User: The site on this NUMOD4 domain-containing protein from Thermoactinomyces is mostly strands, with arginines scattered among tyrosines and aliphatic side chains. How can a helical minibinder accommodate so much positive charge beside nonpolar surface?

Target: MIDRQLLERWEPVKGYEGLYSISNYGRIRREQRVIINIRGNRQVIPEKILRPYYRRGWGKQITLRDRNGKVRTHLVDVLYRKHF

Starting binder: GIEMLEQMVESFADASDDDEVVKSFQSIARRLKEAENASKSDKRRRLKSILSELESYTEGDKQDGIGKKVEGFKEEIRMAIEDIREELEELDND

Computed backbone of the complex, before any changes:
């Protein structure tokens, strides 16, 4: 049974490979990862479809953390255009 | 609005890989949601409490615990602080 002509496709976010993906529907997904927390224990950070927010004067935004721990806020439309 | 602030702080929680930081941001987001539904005077009090907590995260080198853990979020926390101050000003003009 054919359900759709266009399925949701996911690409790694440039600069965040392995950490976040972006879909052709404009959704951003935090990928599951295992870290060693400050106490030395293994911790699983689960996969999650992230919820963007609108900031007055800026538009739809999302906050991402790179592999070096640098936190940055991005415009979702800018990220989308870099991948699709 | 306060709903945007809640969503912004939730986004900070989602970007954290430290359980204590996640719980702190989720608590702040929940308190922002509660403030949205409060009376004008109660809303002002609740927002001032949240503002004070966020300001403590960005103050000085003497912070231990949570302040050190949120260092990577300092610019984002200042953004939230700015927006909360705007909400408080709007309440004062209302």
């Amino acid at each position: 049974m054919i359900d759709r002509q266009l399925l949701e496709r996911w690409e790694p976010v440039k600069g965040y490979e392995g950490l976040y993906s972006i879909s052709n529907y404009g959704r951003i997904r935090r990928e599951q990862r295992v870290i060693i927390n400050i106490r030395g224990n293994r911790q699983v950070i689960p996969e999650k479809i992230l919820r963007p927010y609108y900031r007055r004067g800026w538009g739809k935004q999302i906050t991402l953390r790179d592999r070096n721990g640098k936190v940055r806020t991005h415009l979702v439309d800018v990220l989308y255009r870099k991948h699709f | 609005g306060i709903e945007m602030l809640e969503q912004m702080v939730e986004s900070f929680a989602d970007a954290s890989d430290d359980d204590e930081v996640v719980k702190s941001f989720q608590s702040i987001a929940r308190r922002l949601k509660e403030a949205e539904n409060a009376s004008k005077s109660d809303k002002r009090r609740r927002l001032k409490s949240i503002l004070s907590e966020l300001e403590s995260y960005t103050e000085g080198d003497k912070q231990d615990g949570i302040g050190k853990k949120v260092e990577g979020f300092k610019e984002e926390i200042r953004m939230a602080i700015e927006d909360i101050r705007e909400e408080l000003e709007e309440l004062d003009n209302d």

Advisor: That takes weighing charge, shape and hydrogen bonding at each position. All structures and binding outcomes here are computed predictions, not measurements. Each design makes replacements in the template, the best binder so far, and is compared with it.

User: State how D17L with E82Q alters the interaction.

Advisor: The predicted interaction is essentially unaltered, and the template stays. In a binder loop, Asp17 touches target Ile35 and pairs with Arg65; leucine instead rests against Ile45 and Arg65. On helix 5, Gln82 gives up a salt bridge to target Arg55. Nonpolar contact may offset the lost charge pairing.

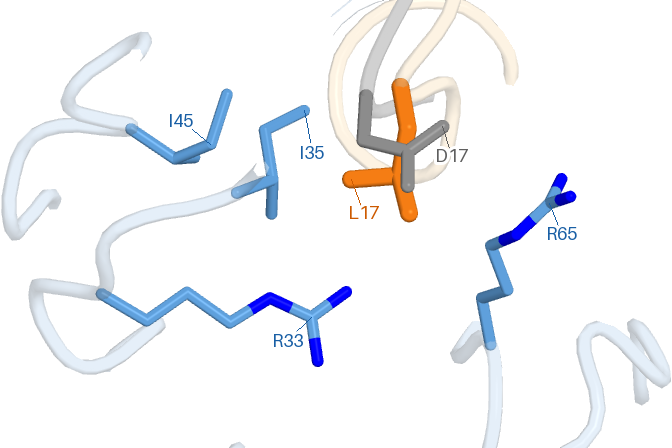
D17L, with the old side chain gray, the new one orange, and target Arg33, Ile35, Ile45 and Arg65 blue. Dashes in these pictures mark polar contacts in a single prediction; only those that persist from model to model count as bonds in the text.

User: Would D14Y with E76S mature affinity?

Advisor: No, predicted affinity erodes sharply. In the template, helix 1's Asp14 pairs with target Lys48, while helix 5's Glu76 hydrogen-bonds to target Thr73. This design cannot be placed reliably, so no new contacts explain the loss.

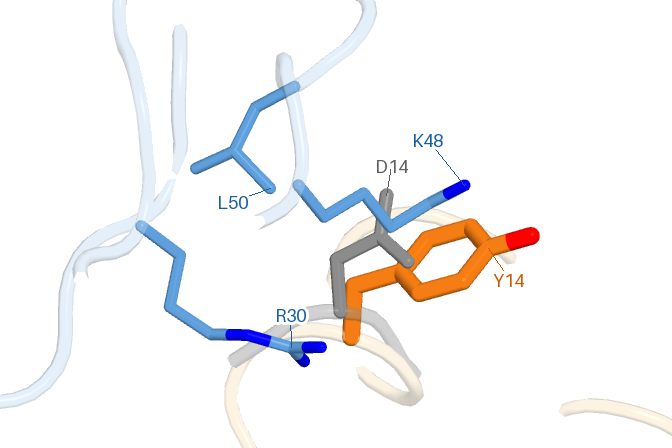
D14Y beside target Arg30, Lys48 and Leu50.

User: With F12M, A15G, D17N and K69R, is the complex more or less stable?

Advisor: Much less stable, as modelled. The binder's Phe12 and Ala15 lie against target Thr63, and their replacements do not. Asn17 trades the salt bridge with target Arg65 for contacts with Asn37 and Ile38, while binder Arg69 finds no lasting partner. Binder Ser11 also loses its hold, perhaps because glycine loosens helix 1.

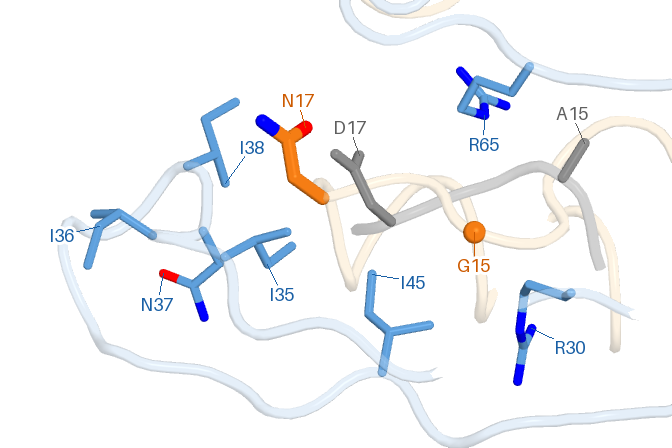
D17N and A15G near target Ile35, Asn37, Ile38 and Arg65.

User: I'm deciding whether to order Q7Y with D17E. Does it bind better or worse?

Advisor: Better; predicted binding improves, and this becomes the template. On helix 1, Tyr7 keeps glutamine's contact with target Arg51 and adds Tyr53. Glu17 retains target Arg65 and Ile35 while gaining a salt bridge to Arg33 and contact with Ile45. The broad ring and the longer acid may both help, though their contributions cannot be separated.

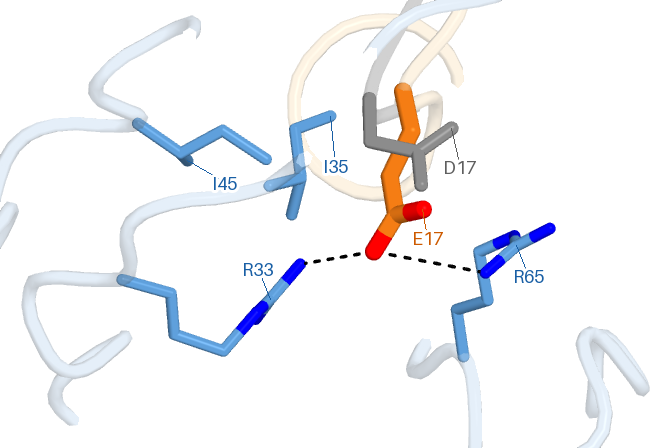
D17E among target Arg33, Ile35, Ile45 and Arg65.

User: How do Y7F, D14E, A15L and E17K alter the interaction?

Advisor: The predicted interaction is greatly diminished, with no dependable binding geometry. Lys17 puts positive charge where the template's glutamate pairs with target Arg33 and Arg65. Repulsion is plausible, but helix 1 also loses a hydroxyl at 7 and gains bulk at 14 and 15.

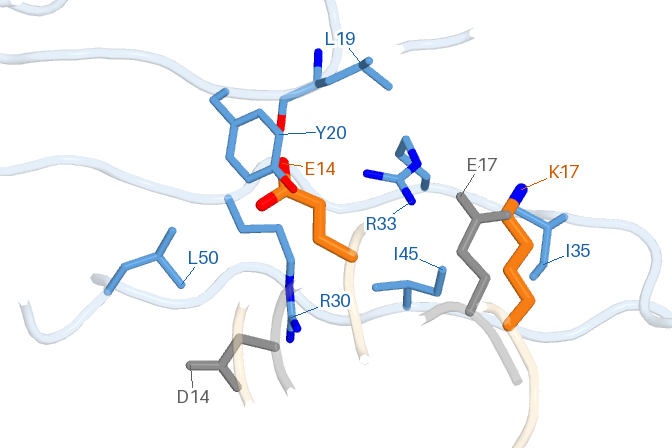
D14E and E17K, overlaid on the template's pose, near target Arg30, Arg33, Ile35 and Leu50.

User: Would S11Q with E76W count as affinity maturation?

Advisor: No, computed affinity falls steeply. The template's small Ser11 sits against target Tyr53 and bonds to the Thr63 backbone, while its Glu76 meets target Val71 and Thr73. Larger residues might crowd either spot, but the new arrangement is too uncertain to tell.

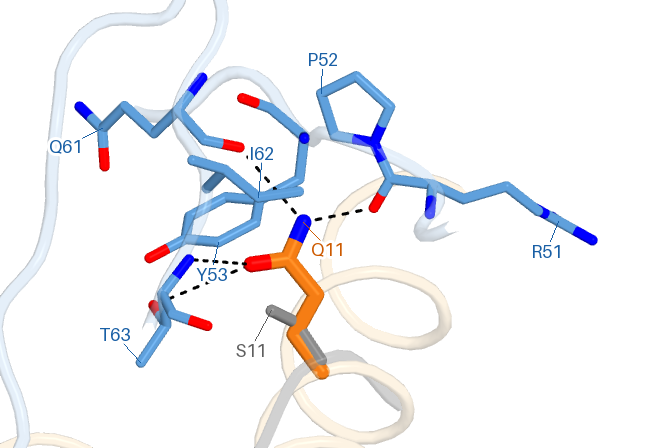
S11Q beside target Arg51, Tyr53, Ile62 and Thr63.

User: Would M4R, E10P, M79D and E90T make the complex more or less stable?

Advisor: Far less stable, by prediction. Replacing Met4, which lies on target Tyr53 and Tyr54, brings an arginine close to the like-charged Arg55. Pro10 drops salt bridges to target Lys48 and Arg51 and may distort helix 1. On helix 5, Asp79 gains a bridge to target Arg55, but binder Glu82 loses its own, and Thr90 lets go of target Arg56.

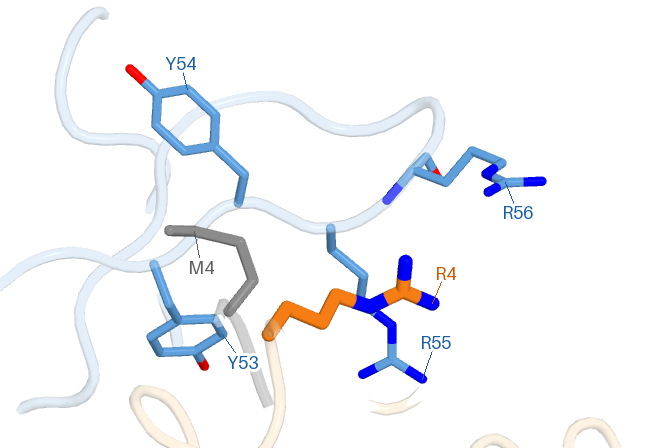
M4R near target Tyr53, Tyr54, Arg55 and Arg56.

User: If I order M4D, S11N, E76Q and E90D together, should I expect better or worse binding?

Advisor: Better; binding is predicted to improve, and this design is the new template. Asn11 keeps serine's contacts and adds a hydrogen bond to the target's Arg51 backbone. Asp4 bonds to the backbone of target Tyr54, which methionine only touches. Gln76 preserves the contacts with target Val71 and Thr73, and Asp90 the bridge to target Arg56. The added backbone bonds are a plausible cause, although no replacement is tested alone.

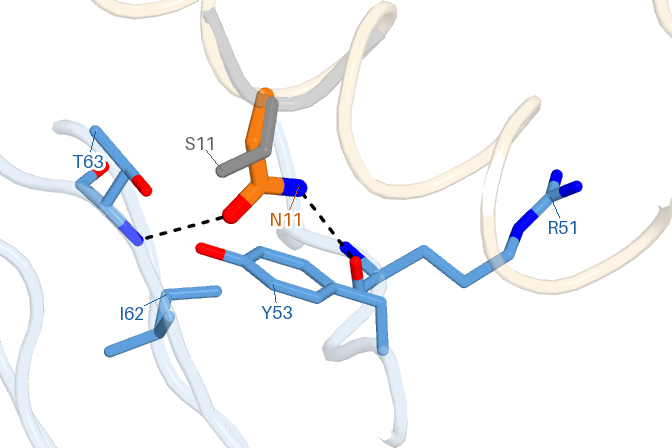
S11N with target Arg51, Tyr53, Ile62 and Thr63.

User: State what N11Q with E82R does to the interaction.

Advisor: It is diminished in the prediction. Gln11 keeps asparagine's backbone bonds and reaches target Ile62, but binder Tyr7 and Met79 slip off target Tyr53. Arg82 turns a salt bridge with target Arg55 into a meeting of like charges. Either the longer amide or repulsion could be responsible.

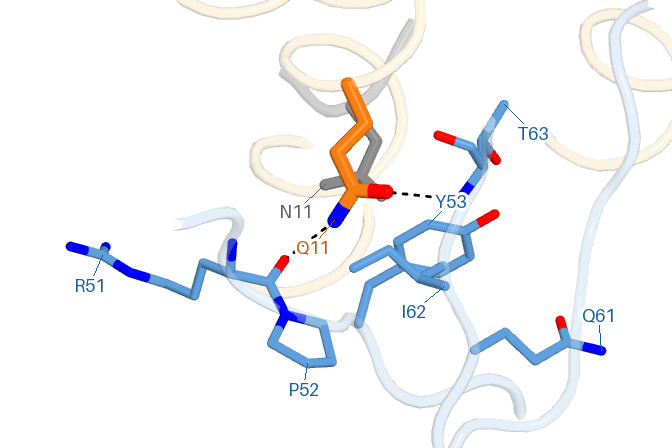
N11Q beside target Arg51, Tyr53, Ile62 and Thr63.

User: Is M8W with D83S an affinity-maturing change?

Advisor: No, it is expected to erode affinity severely. On helix 1, Trp8 covers target Tyr53 and Arg55 as methionine does, adding a hydrogen bond to Tyr53. However, binder positions 83 and 82 both lose their salt bridges to Arg55. Lost charge pairing, the indole's bulk, or both may outweigh the new bond.

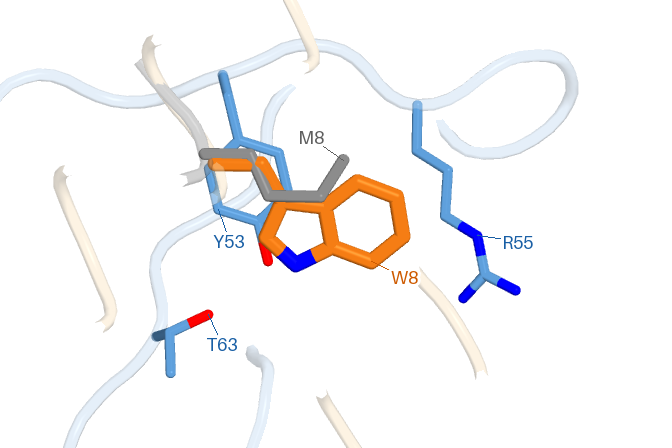
M8W near target Tyr53, Arg55 and Thr63.

User: If Y7F, E10P, A15Q and E82Q go in, how does the complex's stability change?

Advisor: The modelled complex is much less stable. Phe7 keeps tyrosine's contacts, and Gln15 bonds to target Tyr20 and Thr63, which alanine only grazes. Yet Pro10 and Gln82 forfeit bridges to target Lys48 and Arg55, and binder Asp4 and Asn11 lose bonds to the target's Tyr54 and Arg51 backbone. Proline may be unsettling helix 1.

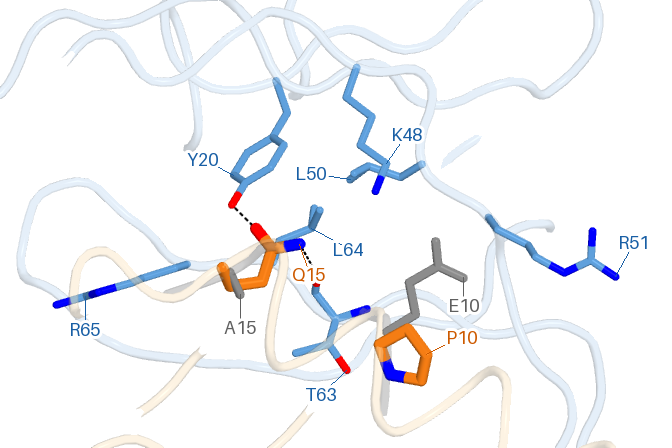
A15Q and E10P with target Tyr20, Lys48, Arg51 and Thr63.

User: I'm considering N11S, F12M, E17A and F73W. Does that bind better or worse?

Advisor: Far worse; predicted binding drops. Ser11 lacks the bond to the target's Arg51 backbone, Met12 leaves target Thr63, and Ala17 cannot pair with target Arg33 or Arg65. In a binder loop, Trp73 simply retains phenylalanine's contact with target Val71. The losses probably add up.

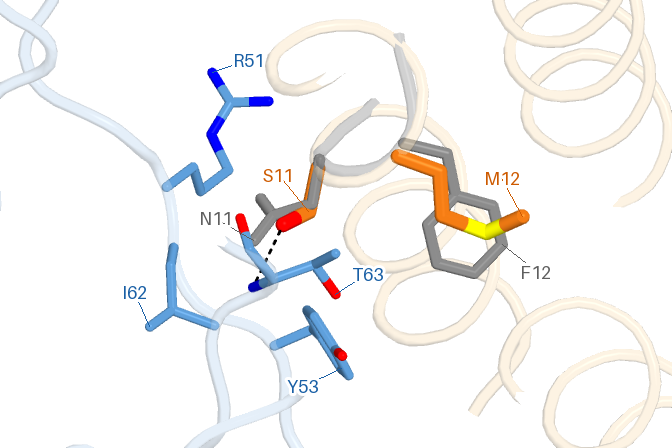
N11S and F12M beside target Arg51, Tyr53, Ile62 and Thr63.

User: How does the interaction respond to D4M, Y7E, N11E and M79N?

Advisor: It is predicted to be greatly diminished. Glu7 gains a salt bridge to target Arg51, but neither it nor Asn79 keeps the contact with target Tyr53. Met4 and Glu11 give up bonds to the target backbone at Tyr54 and Arg51, respectively. New charge pairing apparently cannot make up for that close fit.

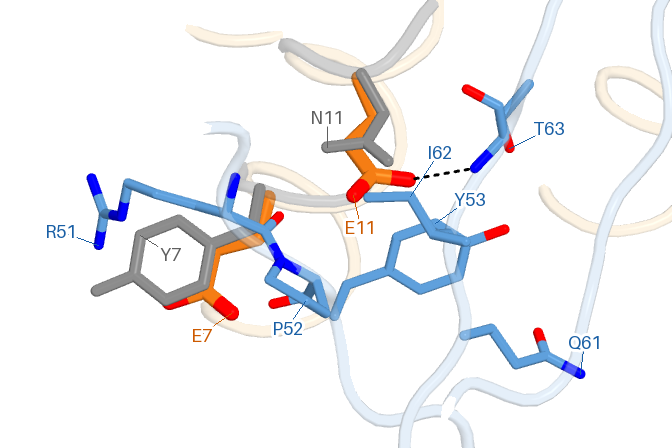
N11E and Y7E near target Arg51, Tyr53, Ile62 and Thr63.

User: Would D4S, E6Q, D14N and S24A mature affinity?

Advisor: No, predicted affinity stays about flat, so the template stands. Ser4 still bonds to the target's Tyr54 backbone. Asn14 loses aspartate's bridges to target Arg30 and Lys48 but hydrogen-bonds to both, reaching Arg30 through its own backbone, which suggests that charge is dispensable here. Binder positions 6 and 24 have no persistent target partner before or after.

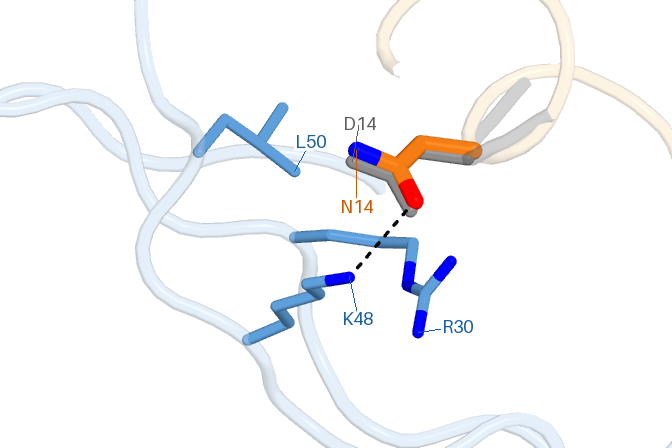
D14N with target Arg30, Lys48 and Leu50.

User: Is the complex more or less stable with N11K and F73N?

Advisor: Far less stable, according to the prediction. A long cation replaces the binder amide that bonds to target Arg51 and Thr63, and a small polar group replaces the ring on target Val71. Either could hurt, but without a trustworthy pose the cause remains open.

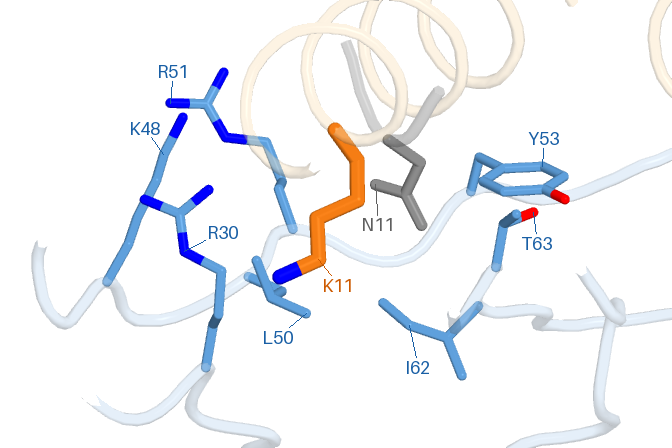
N11K, overlaid on the template's pose, near target Arg51, Tyr53 and Thr63.

User: Before I order D19K, K68R, G72P and D94Q, is that design better or worse?

Advisor: Neither; expected binding is about the same, and the template is kept. On helix 2, Lys19 touches target Gln43 without aspartate's hydrogen bond. Pro72, like glycine, only brushes target Val71, and binder positions 68 and 94 remain unengaged. These positions appear peripheral.

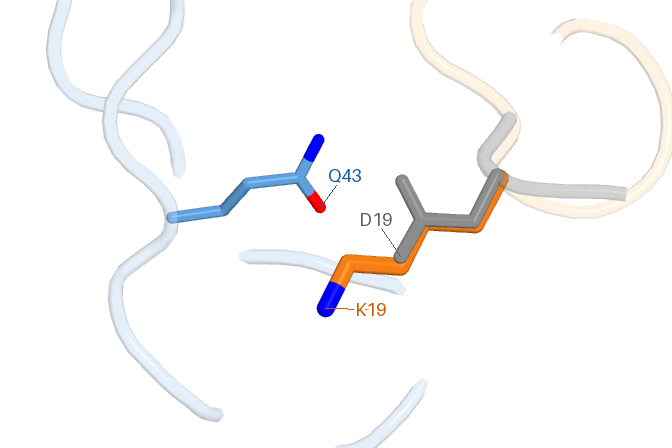
D19K beside target Gln43.

User: State how D4Q, M8Q, D14N and D19K alter the interaction.

Advisor: They leave the computed interaction roughly unaltered and are not carried forward. Gln4 preserves the bond to the target's Tyr54 backbone, and Gln8 holds target Tyr53 while losing Arg55. Asn14 again swaps a salt bridge for a hydrogen bond at target Lys48, and Lys19 rests on target Gln43. Enough of the fit seems to survive.

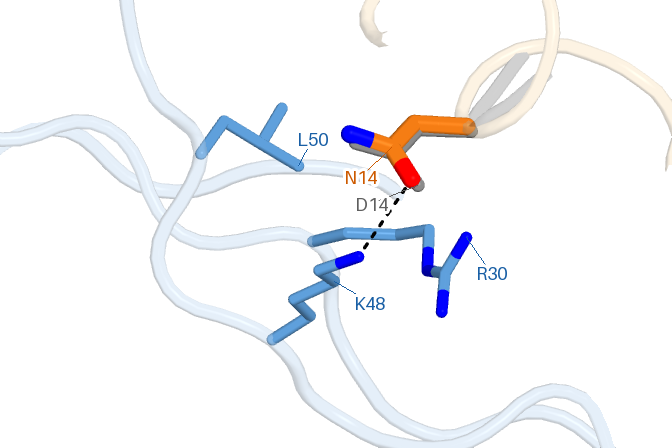
D14N among target Arg30, Lys48 and Leu50.

User: Which design is best overall?

Advisor: The template carrying M4D, Q7Y, S11N, D17E, E76Q and E90D. It is predicted to bind far better than the start, with a confidently modelled interface.

Final binder: GIEDLEYMVENFADASEDDEVVKSFQSIARRLKEAENASKSDKRRRLKSILSELESYTEGDKQDGIGKKVEGFKEQIRMAIEDIREELEDLDND

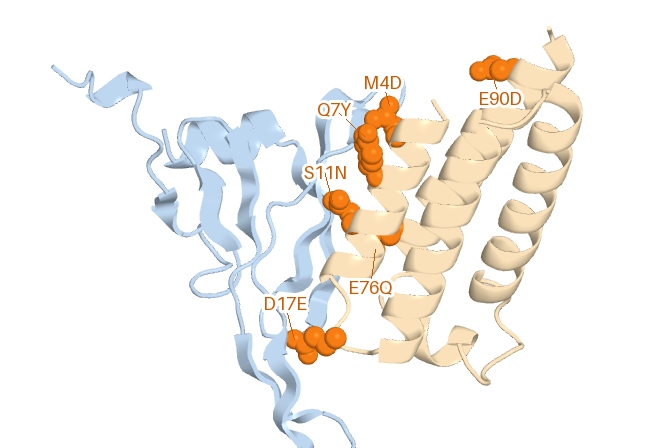
The whole final complex, with the target pale blue, the binder pale orange, and side chains that differ from the start as orange spheres.

User: What does this target want from a binder?

Advisor: The predictions favor a closely fitted helix 1, supported by acids facing the target's arginines. Because the replacements come in groups, each preference is an inference.

On helix 1, that means a hydrogen-bonding side chain at 4 for the target's Tyr54 backbone, and asparagine at 11 to span the backbone of target Arg51 and Thr63. Binder Tyr7 and Met8 cover target Tyr53, Phe12 rests on target Thr63, and Glu10 pairs with target Lys48. Position 14 accepts aspartate or asparagine, and glutamate at loop position 17 reaches target Arg33 and Arg65.

Further along the binder, Phe73 and Gln76 meet target Val71, Met79 supplies nonpolar contact with target Tyr53, and acids at 82, 83, 86 and 90 face target Arg55 and Arg56.

The predictions disfavor designs with proline or glycine at the tested helix 1 positions, positive charge at 4, 11, 17 or 82, or larger side chains at 11 and 14. They tolerate losing some salt bridges, provided the backbone hydrogen bonds and most of the packing around target Tyr53 remain.